The site on mitochondrial amidoxime reducing component 2, here from Sauria, poses a problem of mixed chemistry. Acidic and basic side chains lie among exposed leucines and aromatic rings, across short helices, strands and loops. A binder has to cover the greasy parts while giving partners to the polar groups it takes out of water.

Target sequence: MGFVKIAYPDCSPVMIISEASLEDLNTRLEKKVKIQNFRPNILVTGCSAFEEDSWDEICIGSVEMKGTVGCPRCILTTIDPETGIMDRKEPLETLKSYRLCDLSEQYLYKSSPLFGWYFEDTFFTLTGW

Starting antibody Fv: VH: DVQLQESGPGLVKPSQSLSLTCTVTGYSINPRDSRNWIRQFPGNKLEWMGYIRHGEPPVYNPSLKSRISITRDTSKNQFFLQLNSVTTEDTATYYCAIYGITAEYWGQGTLVTVSA VL: DIVLTQSPTIMSVSPGEKVTLTCSASSSLDGYPIYWYQQKPGSSPKVWIYSTSYLASGVPARFSGSGSGTSYSLTISSMEAEDAASYFCLQAKDQTMTFGGGTKLELK

Co-folded model of the target and the binder:
């Protein structure tokens, strides 16, 4: 049983993070972070941590979407969204310890950790517009 | 428990084709995972042979490009190696491996001897 | 093609000694990371250090990895008997992957 929190009907591409992925990350951090550190378009509930990495074809409302690439993260994720203060280390360093891409994707992501996944509307993909 | 098992003939004659299957149990291969073949020669040298990922053409080691084919069968959770026109220099232990964001899995390896 | 060179091929080390294994690339990896694998006889290789400096799960803290450009190393601060194994470096800068020739680390 999975939940999808629909944010909008006509925006593409969209970045999705699951609530479980954020909860898993927070179990590894001394100071918890908020979803706003990552600014997803859609926060989904009701799935396992990092399930969104494997999603290929999904529906959000009536819109069919296809998974494309992971969202690479940088030092900007260390900015507290409420205070604007940059930690400069966390959550980025923790993400680098378990979210680096595999060897076959090094040419795309280098050493940037992946958190969240991008999806595109299949209609736009098929029409080439 | 995740297990990768290489299977296929352990003895192949020169000029024939080497064919191996990797069967994966305890893990449903993620579309984004790469399915790799690696071999280890006598003398311990390792050589990455190539990989295949869902929705993309295979990527091969340039040294093998004219002789190698990697394919997959998602419904059986399997992927395959074919190496054509083998010689005694292709005698090696062959490993299958899965590379993914959350984990890396290797098989135990299978020795293939190329001999007349 | 990028060639990874590991020398020496065999290294014998006494217990408690510091060990440094080197991996040299034929050209700069331009900020792309390197991986290290440990292999014991009869077993498949295991990732030991990923992304140049991150220890894989279960790897003792006496191990460390470092390097940039063309020069990379794996260091063991104090050699223990269980560390005797072959060690291989690996790079994947251009979608294809290249292993180094390996160093067999033996206990003296």
């Amino acid at each position: 049983m999975g939940f999808v929190k629909i944010a909008y009907p006509d925006c593409s591409p969209v970045m999705i993070i699951s609530e479980a992925s954020l909860e898993d990350l927070n179990t590894r951090l001394e100071k918890k972070v908020k979803i706003q550190n990552f600014r997803p378009n859609i926060l989904v509930t009701g799935c396992s941590a990092f399930e969104e990495d494997s999603w290929d074809e999904i529906c959000i409302g009536s819109v069919e979407m296809k998974g494309t690439v992971g969202c690479p993260r940088c030092i900007l994720t260390t900015i507290d969204p409420e205070t604007g203060i940059m930690d400069r280390k966390e959550p980025l360093e923790t993400l680098k310890s378990y979210r680096l891409c595999d060897l076959s994707e090094q040419y795309l992501y280098k050493s940037s950790p992946l958190f969240g996944w991008y999806f595109e509307d299949t209609f736009f993909t098929l029409t080439g517009w | 428990d995740v297990q990768l098992q290489e299977s296929g003939p352990g003895l192949v004659k020169p000029s024939q084709s080497l064919s191996l299957t990797c069967t994966v149990t305890g893990y449903s291969i993620n579309p984004r995972d790469s399915r790799n073949w690696i071999r280890q020669f006598p003398g311990n040298k390792l050589e990455w042979m190539g990989y295949i990922r869902h929705g993309e053409p295979p990527v091969y080691n340039p040294s093998l490009k004219s002789r190698i084919s990697i394919t997959r069968d998602t419904s059986k959770n399997q992927f395959f190696l074919q190496l054509n026109s083998v010689t005694t220099e292709d005698t090696a232990t062959y490993y299958c491996a899965i590379y993914g964001i959350t984990a890396e899995y290797w098989g135990q390896g299978t020795l293939v001897t190329v001999s007349a | 093609d990028i060639v990874l060179t590991q020398s020496p091929t065999i290294m014998s080390v006494s217990p408690g000694e510091k060990v440094t294994l080197t991996c040299s690339a034929s050209s700069s990896l331009d900020g792309y990371p390197i991986y290290w694998y440990q292999q014991k006889p009869g077993s498949s290789p295991k990732v030991w250090i990923y992304s140049t400096s991150y220890l894989a799960s279960g790897v003792p803290a006496r191990f460390s990895g470092s390097g940039s450009g063309t020069s990379y190393s794996l260091t063991i601060s104090s050699m223990e008997a269980e560390d005797a194994a072959s060690y291989f470096c690996l790079q994947a800068k251009d979608q294809t992957m290249t292993f180094g020739g390996g160093t067999k680390l033996e206990l003296k």

Every structure and every verdict on binding here comes from computation, with no experiment behind it. Binder residues carry H: or L: for the heavy or light chain and are numbered sequentially along each chain, not by an antibody scheme. Residues without a prefix are the target's. Each mutant is built on and compared with the reference, the best design so far, which at first is the starting Fv.

The first mutant has tyrosine in place of H:Pro31, which grazes Ser54, and lysine in place of H:Ser34, which hydrogen-bonds to Ser104. If the binder undergoes these mutations, its complex is predicted to form far less readily. No reliable pose emerges, so new contacts cannot be read. Either larger side chain may crowd CDR-H1 against the target.

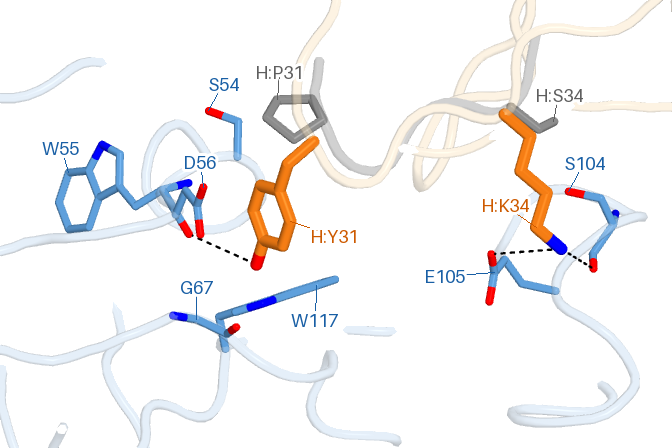
H:Tyr31 and H:Lys34 near Ser54 and Ser104, with old side chains gray, new ones orange and target residues blue. In every panel, a dashed line is a polar contact in that particular model; the description keeps to bonds found in a majority of the models.

Next come aspartate in place of L:Tyr32, which rests against Gln106, Tyr107 and Lys110, and lysine in place of L:Ser51, which brushes Leu100 and Ser111. If we introduce both, the prediction is much looser binding. The model cannot place this mutant with confidence. Losing a broad ring and putting a charge beside a leucine are both plausible costs.

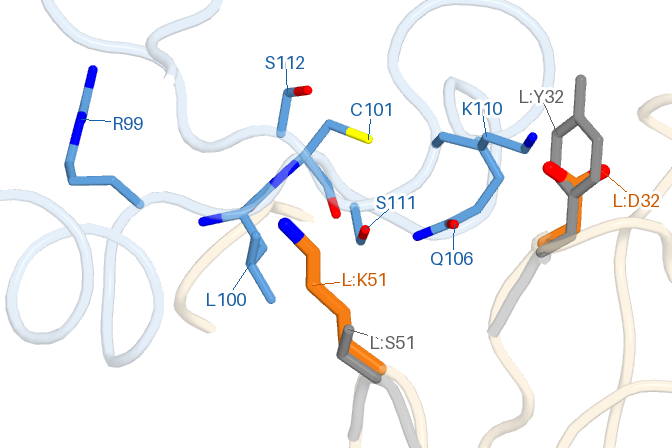
L:Asp32 and L:Lys51, laid onto the reference pose, near Leu100, Gln106 and Lys110.

Another mutant puts arginine in place of H:Ile101, which packs against Arg99, Leu114 and Trp117, and tyrosine in place of L:Gln95, which lies on Tyr107. Against the target, this form is predicted to perform on a par with the reference, which is kept. The arginine still meets Trp117 and forms a salt bridge with Glu105, while the tyrosine stays on Tyr107. The new ion pair may offset the lost nonpolar contact.

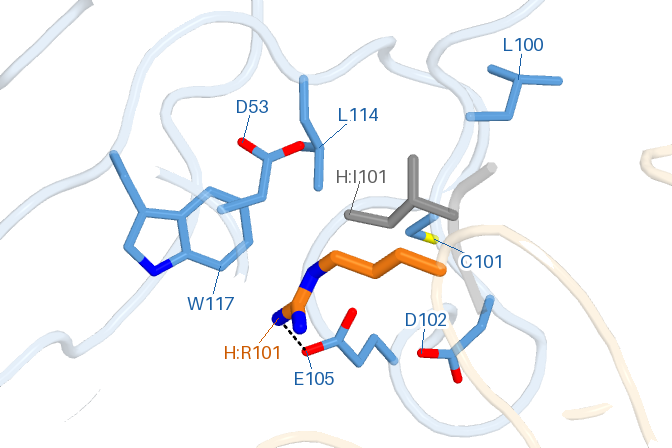
H:Arg101 in place of isoleucine, with Glu105, Leu114 and Trp117.

Lysine goes in place of H:Arg53, which pairs with Asp102, hydrogen-bonds to Ser104 and touches Glu105, together with valine in place of H:Ile101, the contact for Arg99, Leu114 and Trp117. These mutations are expected to raise affinity, and the mutant becomes the reference. The lysine keeps only the Ser104 bond, the valine just grazes Asp102, and H:Asn30, H:Arg32 and H:His54 each lose a contact. The contacts do not explain the gain.

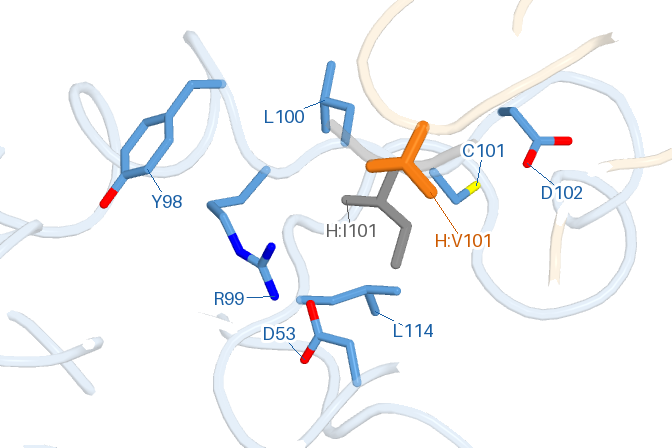
H:Val101 in place of isoleucine, with Arg99, Asp102 and Leu114.

The next pair is serine in place of H:Val101 and isoleucine in place of L:Gly31, residues that lightly touch Asp102 and Lys110 respectively. Predicted binding after these mutations is weaker. The serine finds no lasting partner. The isoleucine packs against Lys110, but neighboring L:Asp30 loses its backbone hydrogen bond to that lysine. A branched residue may distort a loop shaped around glycine, and serine offers little nonpolar surface.

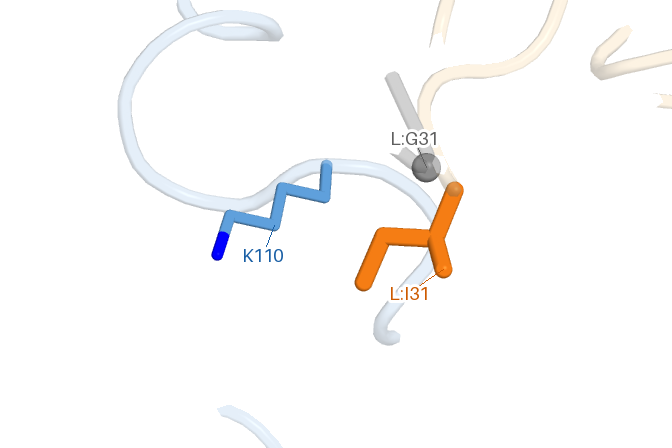
L:Ile31 in place of glycine, beside Lys110.

Proline in place of H:Lys53, a hydrogen-bond partner of Ser104, comes with arginine in place of L:Gly31, at the edge of Lys110. This mutant is predicted to lose much of its affinity, and it has no dependable pose. Proline cannot donate a hydrogen bond and restricts the backbone, while arginine brings positive charge toward a lysine. Either could be responsible.

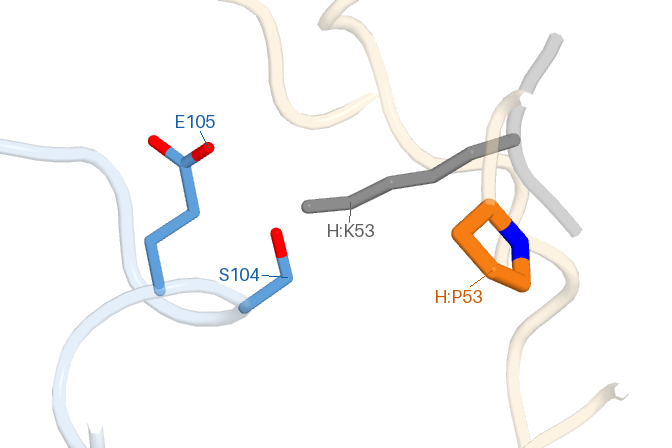
H:Pro53 in place of lysine, near Ser104 and Glu105.

In CDR-L3, isoleucine goes in place of L:Lys93, which skims Tyr107, and valine in place of L:Met97, which packs against Leu103 and Ser104. With these mutations, the complex is expected to form less readily. The isoleucine is as peripheral as the lysine, and the valine makes no stable contact. Valine is probably too short to cover Leu103 as the long, flexible methionine does.

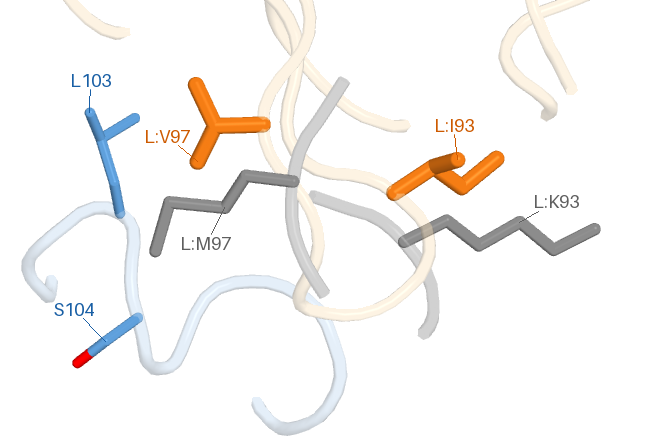
L:Ile93 and L:Val97, with Leu103 and Ser104.

Leucine in place of H:Ser34, which hydrogen-bonds to Ser104, is paired with tryptophan in place of H:Tyr99, which lies against Leu103. If we introduce these, the model gives far looser binding and no trustworthy pose. Both mutations add bulk near the middle of the site, where room may be short, and leucine also removes a hydroxyl.

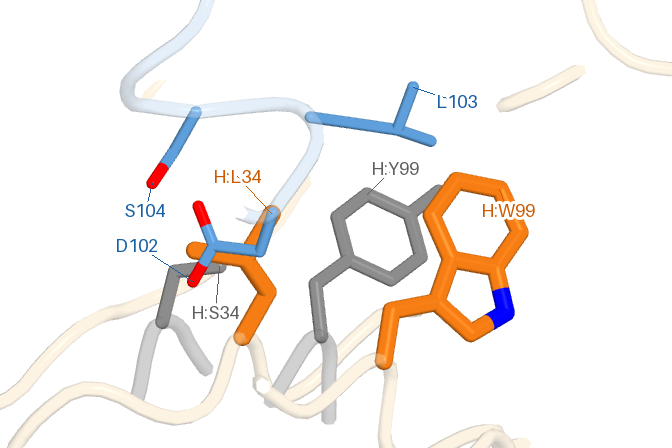
H:Leu34 and H:Trp99 near Asp102, Leu103 and Ser104.

The following mutant has arginine in place of H:Gly55, which has no lasting contact, and phenylalanine in place of H:Val101, which grazes Asp102. It is predicted to perform better than the reference and takes over that role. The arginine forms salt bridges with Asp56 and Glu57, and the ring packs among Asp53, Arg99, Leu100, Cys101 and Leu114. H:Lys53 also gains a salt bridge with Glu105. Matching the acidic pair and filling space left by valine probably both help, though their shares cannot be separated.

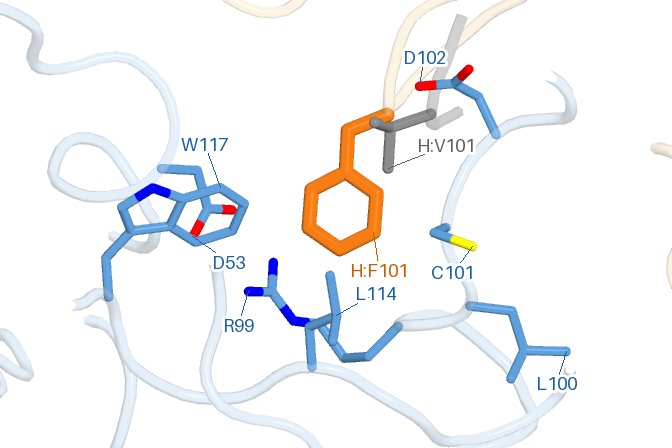
H:Phe101 in place of valine, among Asp53, Arg99, Leu100, Cys101 and Leu114.

Tyrosine then goes in place of H:Asp33, which makes no steady contact, and isoleucine in place of H:Phe101, with its broad packing from Asp53 to Leu114. The pair is expected to raise affinity, and this mutant is the new reference. The isoleucine lies on Arg99 and Trp117. The tyrosine only brushes Asp102, but adjacent H:Ser34 switches from Ser104 to Asp102, bonding through both backbone and side chain. Removing a negative charge near Asp102 may let the loop settle closer.

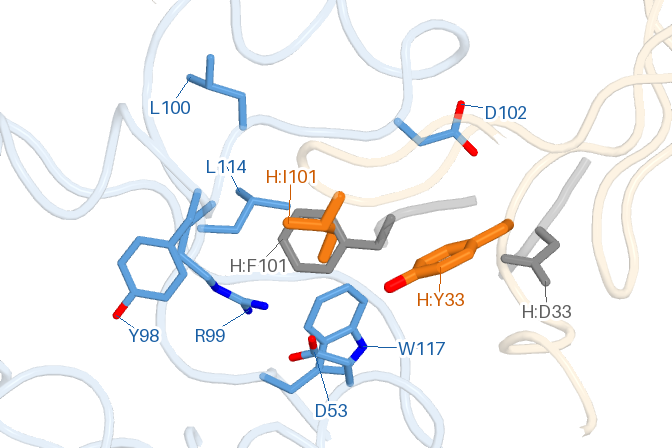
H:Tyr33 and H:Ile101, with Arg99, Asp102 and Trp117.

Glycine in place of H:Tyr33, which brushes Asp102, comes with serine in place of H:Tyr99, which covers Leu103. Modelled binding after these mutations is far weaker. The glycine has no stable contact, and the serine hydrogen-bonds to Asp102 but leaves Leu103. H:Ser34 loses its backbone bond, and H:Asn30 and H:His54 lose contacts too. One new polar bond seems a poor exchange for two rings that may also brace the loops.

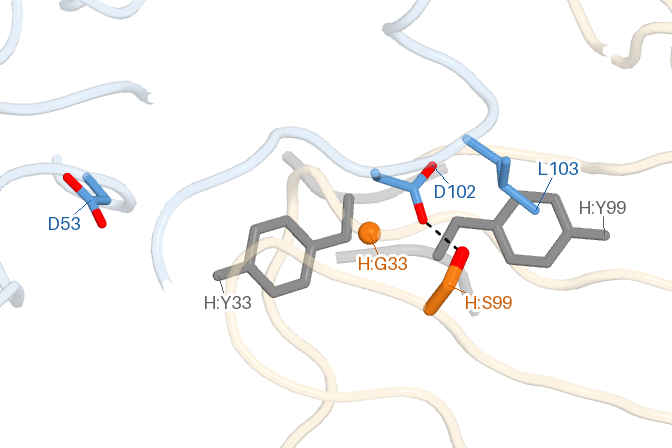
H:Gly33 and H:Ser99, with Asp102 and Leu103.

Isoleucine goes in place of H:His54, which hydrogen-bonds to Asp56, and phenylalanine in place of H:Thr102, which bonds to the backbone of Tyr98, Arg99 and Leu100. The mutant is predicted to lose a great deal of affinity. The isoleucine hardly reaches Asp56, the phenylalanine merely rests on Ser97 and Tyr98, and H:Arg55 loses Glu57. Neither new side chain can hydrogen-bond, which likely leaves polar target groups without partners.

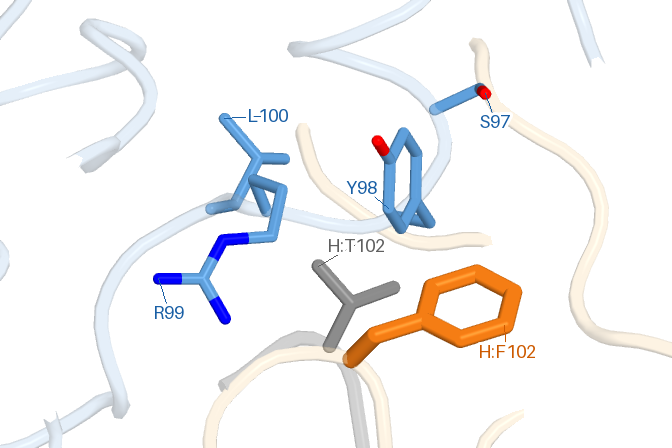
H:Phe102 in place of threonine, beside Ser97, Tyr98, Arg99 and Leu100.

Arginine in place of H:Asn30, which bonds to the Asp53 backbone and touches Ser54, is combined with glutamine in place of L:Pro33, which packs against Gln106 and Lys110. So changed, the binder is predicted to form its complex much less readily. The arginine keeps only the Ser54 contact, while the glutamine touches Ser111 and bonds to Gln106 through its backbone. H:Ser34 loses both bonds to Asp102 and L:Asp30 its bond to Lys110, suggesting that both CDR1 loops shift.

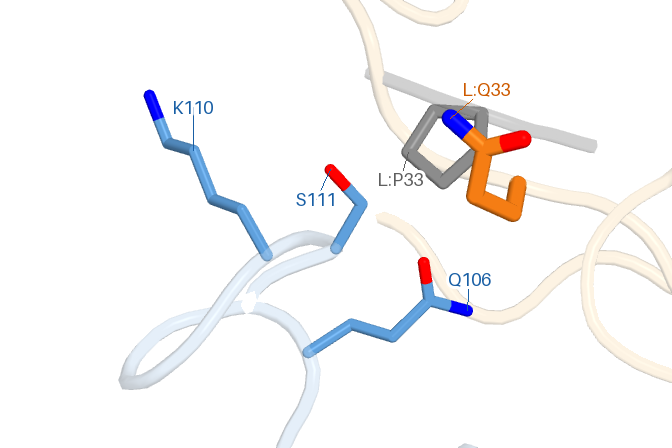
L:Gln33 in place of proline, with Gln106, Lys110 and Ser111.

Tyrosine goes in place of L:Lys93, which skims Tyr107, and arginine in place of L:Gln95, which packs against and hydrogen-bonds to it. If we introduce both, predicted binding holds steady, and the reference stays. Each new residue repeats the contacts of the old one, so this edge of the interface seems tolerant.

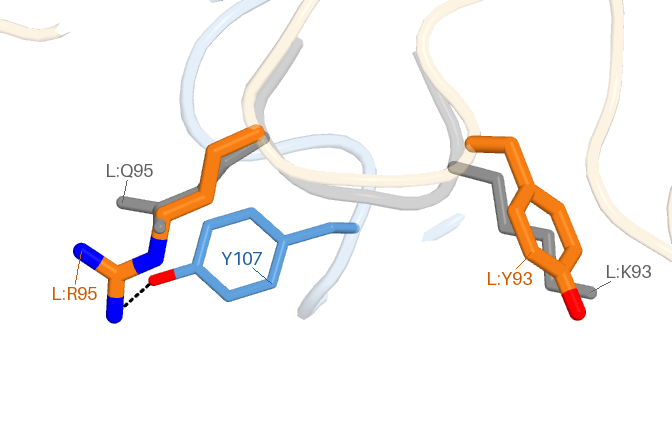
L:Tyr93 and L:Arg95 beside Tyr107.

Threonine in place of H:Asn30, the partner of Asp53 and Ser54, comes with arginine in place of H:Pro31, which grazes Ser54. This form is computed to perform far worse than the reference. The threonine loses touch with the target, and the arginine still only grazes Ser54. H:Arg32 loses its bond to the Trp55 backbone and H:Ser34 both bonds to Asp102. The asparagine and proline may hold CDR-H1 in shape for these neighbors.

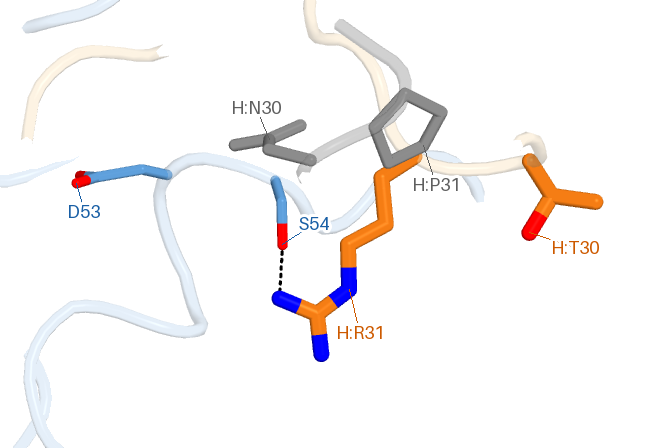
H:Thr30 and H:Arg31, with Asp53 and Ser54.

Alanine goes in place of H:Gly100, which lightly touches Leu100, Cys101 and Asp102, and threonine in place of L:Ser51, which brushes Leu100 and Ser111. These mutations are expected to lower affinity. The alanine keeps the same faint contacts and the threonine packs against Leu100, so the contacts offer no explanation for the drop.

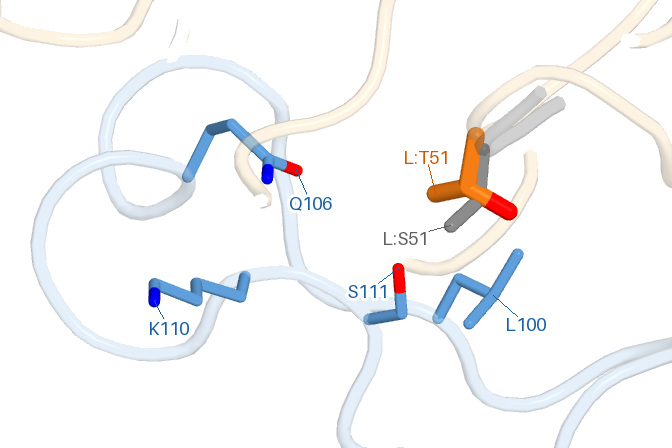
L:Thr51 in place of serine, with Leu100 and Ser111.

Arginine in place of H:Ile101, which lies on Arg99 and Trp117, is now paired with aspartate in place of L:Tyr32, which packs against Tyr107 and Lys110 and bonds to the Tyr107 backbone. Predicted binding is far weaker. The arginine forms a salt bridge with Asp53 but sits near the like charge of Arg99. The aspartate pairs with Lys110 but leaves Tyr107, and H:Ser34 loses Asp102. Arginine here was tolerated in an earlier setting, whereas both mutants with L:Asp32 fare badly, so suspicion leans toward the lost ring without isolating it.

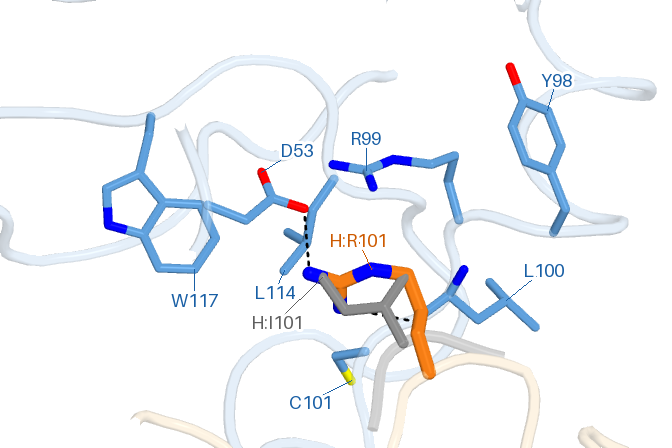
H:Arg101 in place of isoleucine, with Asp53, Arg99 and Trp117.

The best design overall is the last reference, which carries H:Tyr33, H:Lys53 and H:Arg55, with position H:101 back at its original isoleucine. It is predicted to bind far better than the starting Fv, with a confidently modelled interface.

Final Fv: VH: DVQLQESGPGLVKPSQSLSLTCTVTGYSINPRYSRNWIRQFPGNKLEWMGYIKHREPPVYNPSLKSRISITRDTSKNQFFLQLNSVTTEDTATYYCAIYGITAEYWGQGTLVTVSA VL: DIVLTQSPTIMSVSPGEKVTLTCSASSSLDGYPIYWYQQKPGSSPKVWIYSTSYLASGVPARFSGSGSGTSYSLTISSMEAEDAASYFCLQAKDQTMTFGGGTKLELK

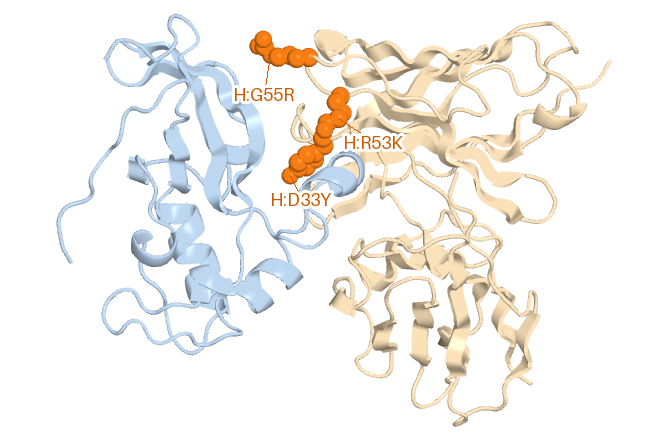
The final complex, with the target pale blue, the binder pale orange and side chains that differ from the start as orange spheres.

Because the mutations come in pairs, the lessons for single positions are inferences. The predictions favor positive side chains facing the acidic patches, with H:Lys53 at Glu105 and H:Arg55 at Asp56 and Glu57, and an uncharged ring at H:33 near Asp102. They favor nonpolar cover for Leu103 from H:Tyr99, L:Tyr35, L:Leu90 and L:Met97, a ring at L:32 against Tyr107 and Lys110, and a hydrophobic residue at H:101, where valine, phenylalanine and isoleucine each appear in an improved design.

Compact polar residues supply key hydrogen bonds: H:Asn30 to the Asp53 backbone, H:Ser34 to Asp102, H:His54 to Asp56 and H:Thr102 to the backbone from Tyr98 to Leu100. L:93 and L:95 have room for variation. The predictions disfavor bulk at H:34, replacing the loop prolines H:Pro31 and L:Pro33 or the glycines L:Gly31 and H:Gly100, and giving up aromatic packing or backbone hydrogen bonds for an isolated new contact.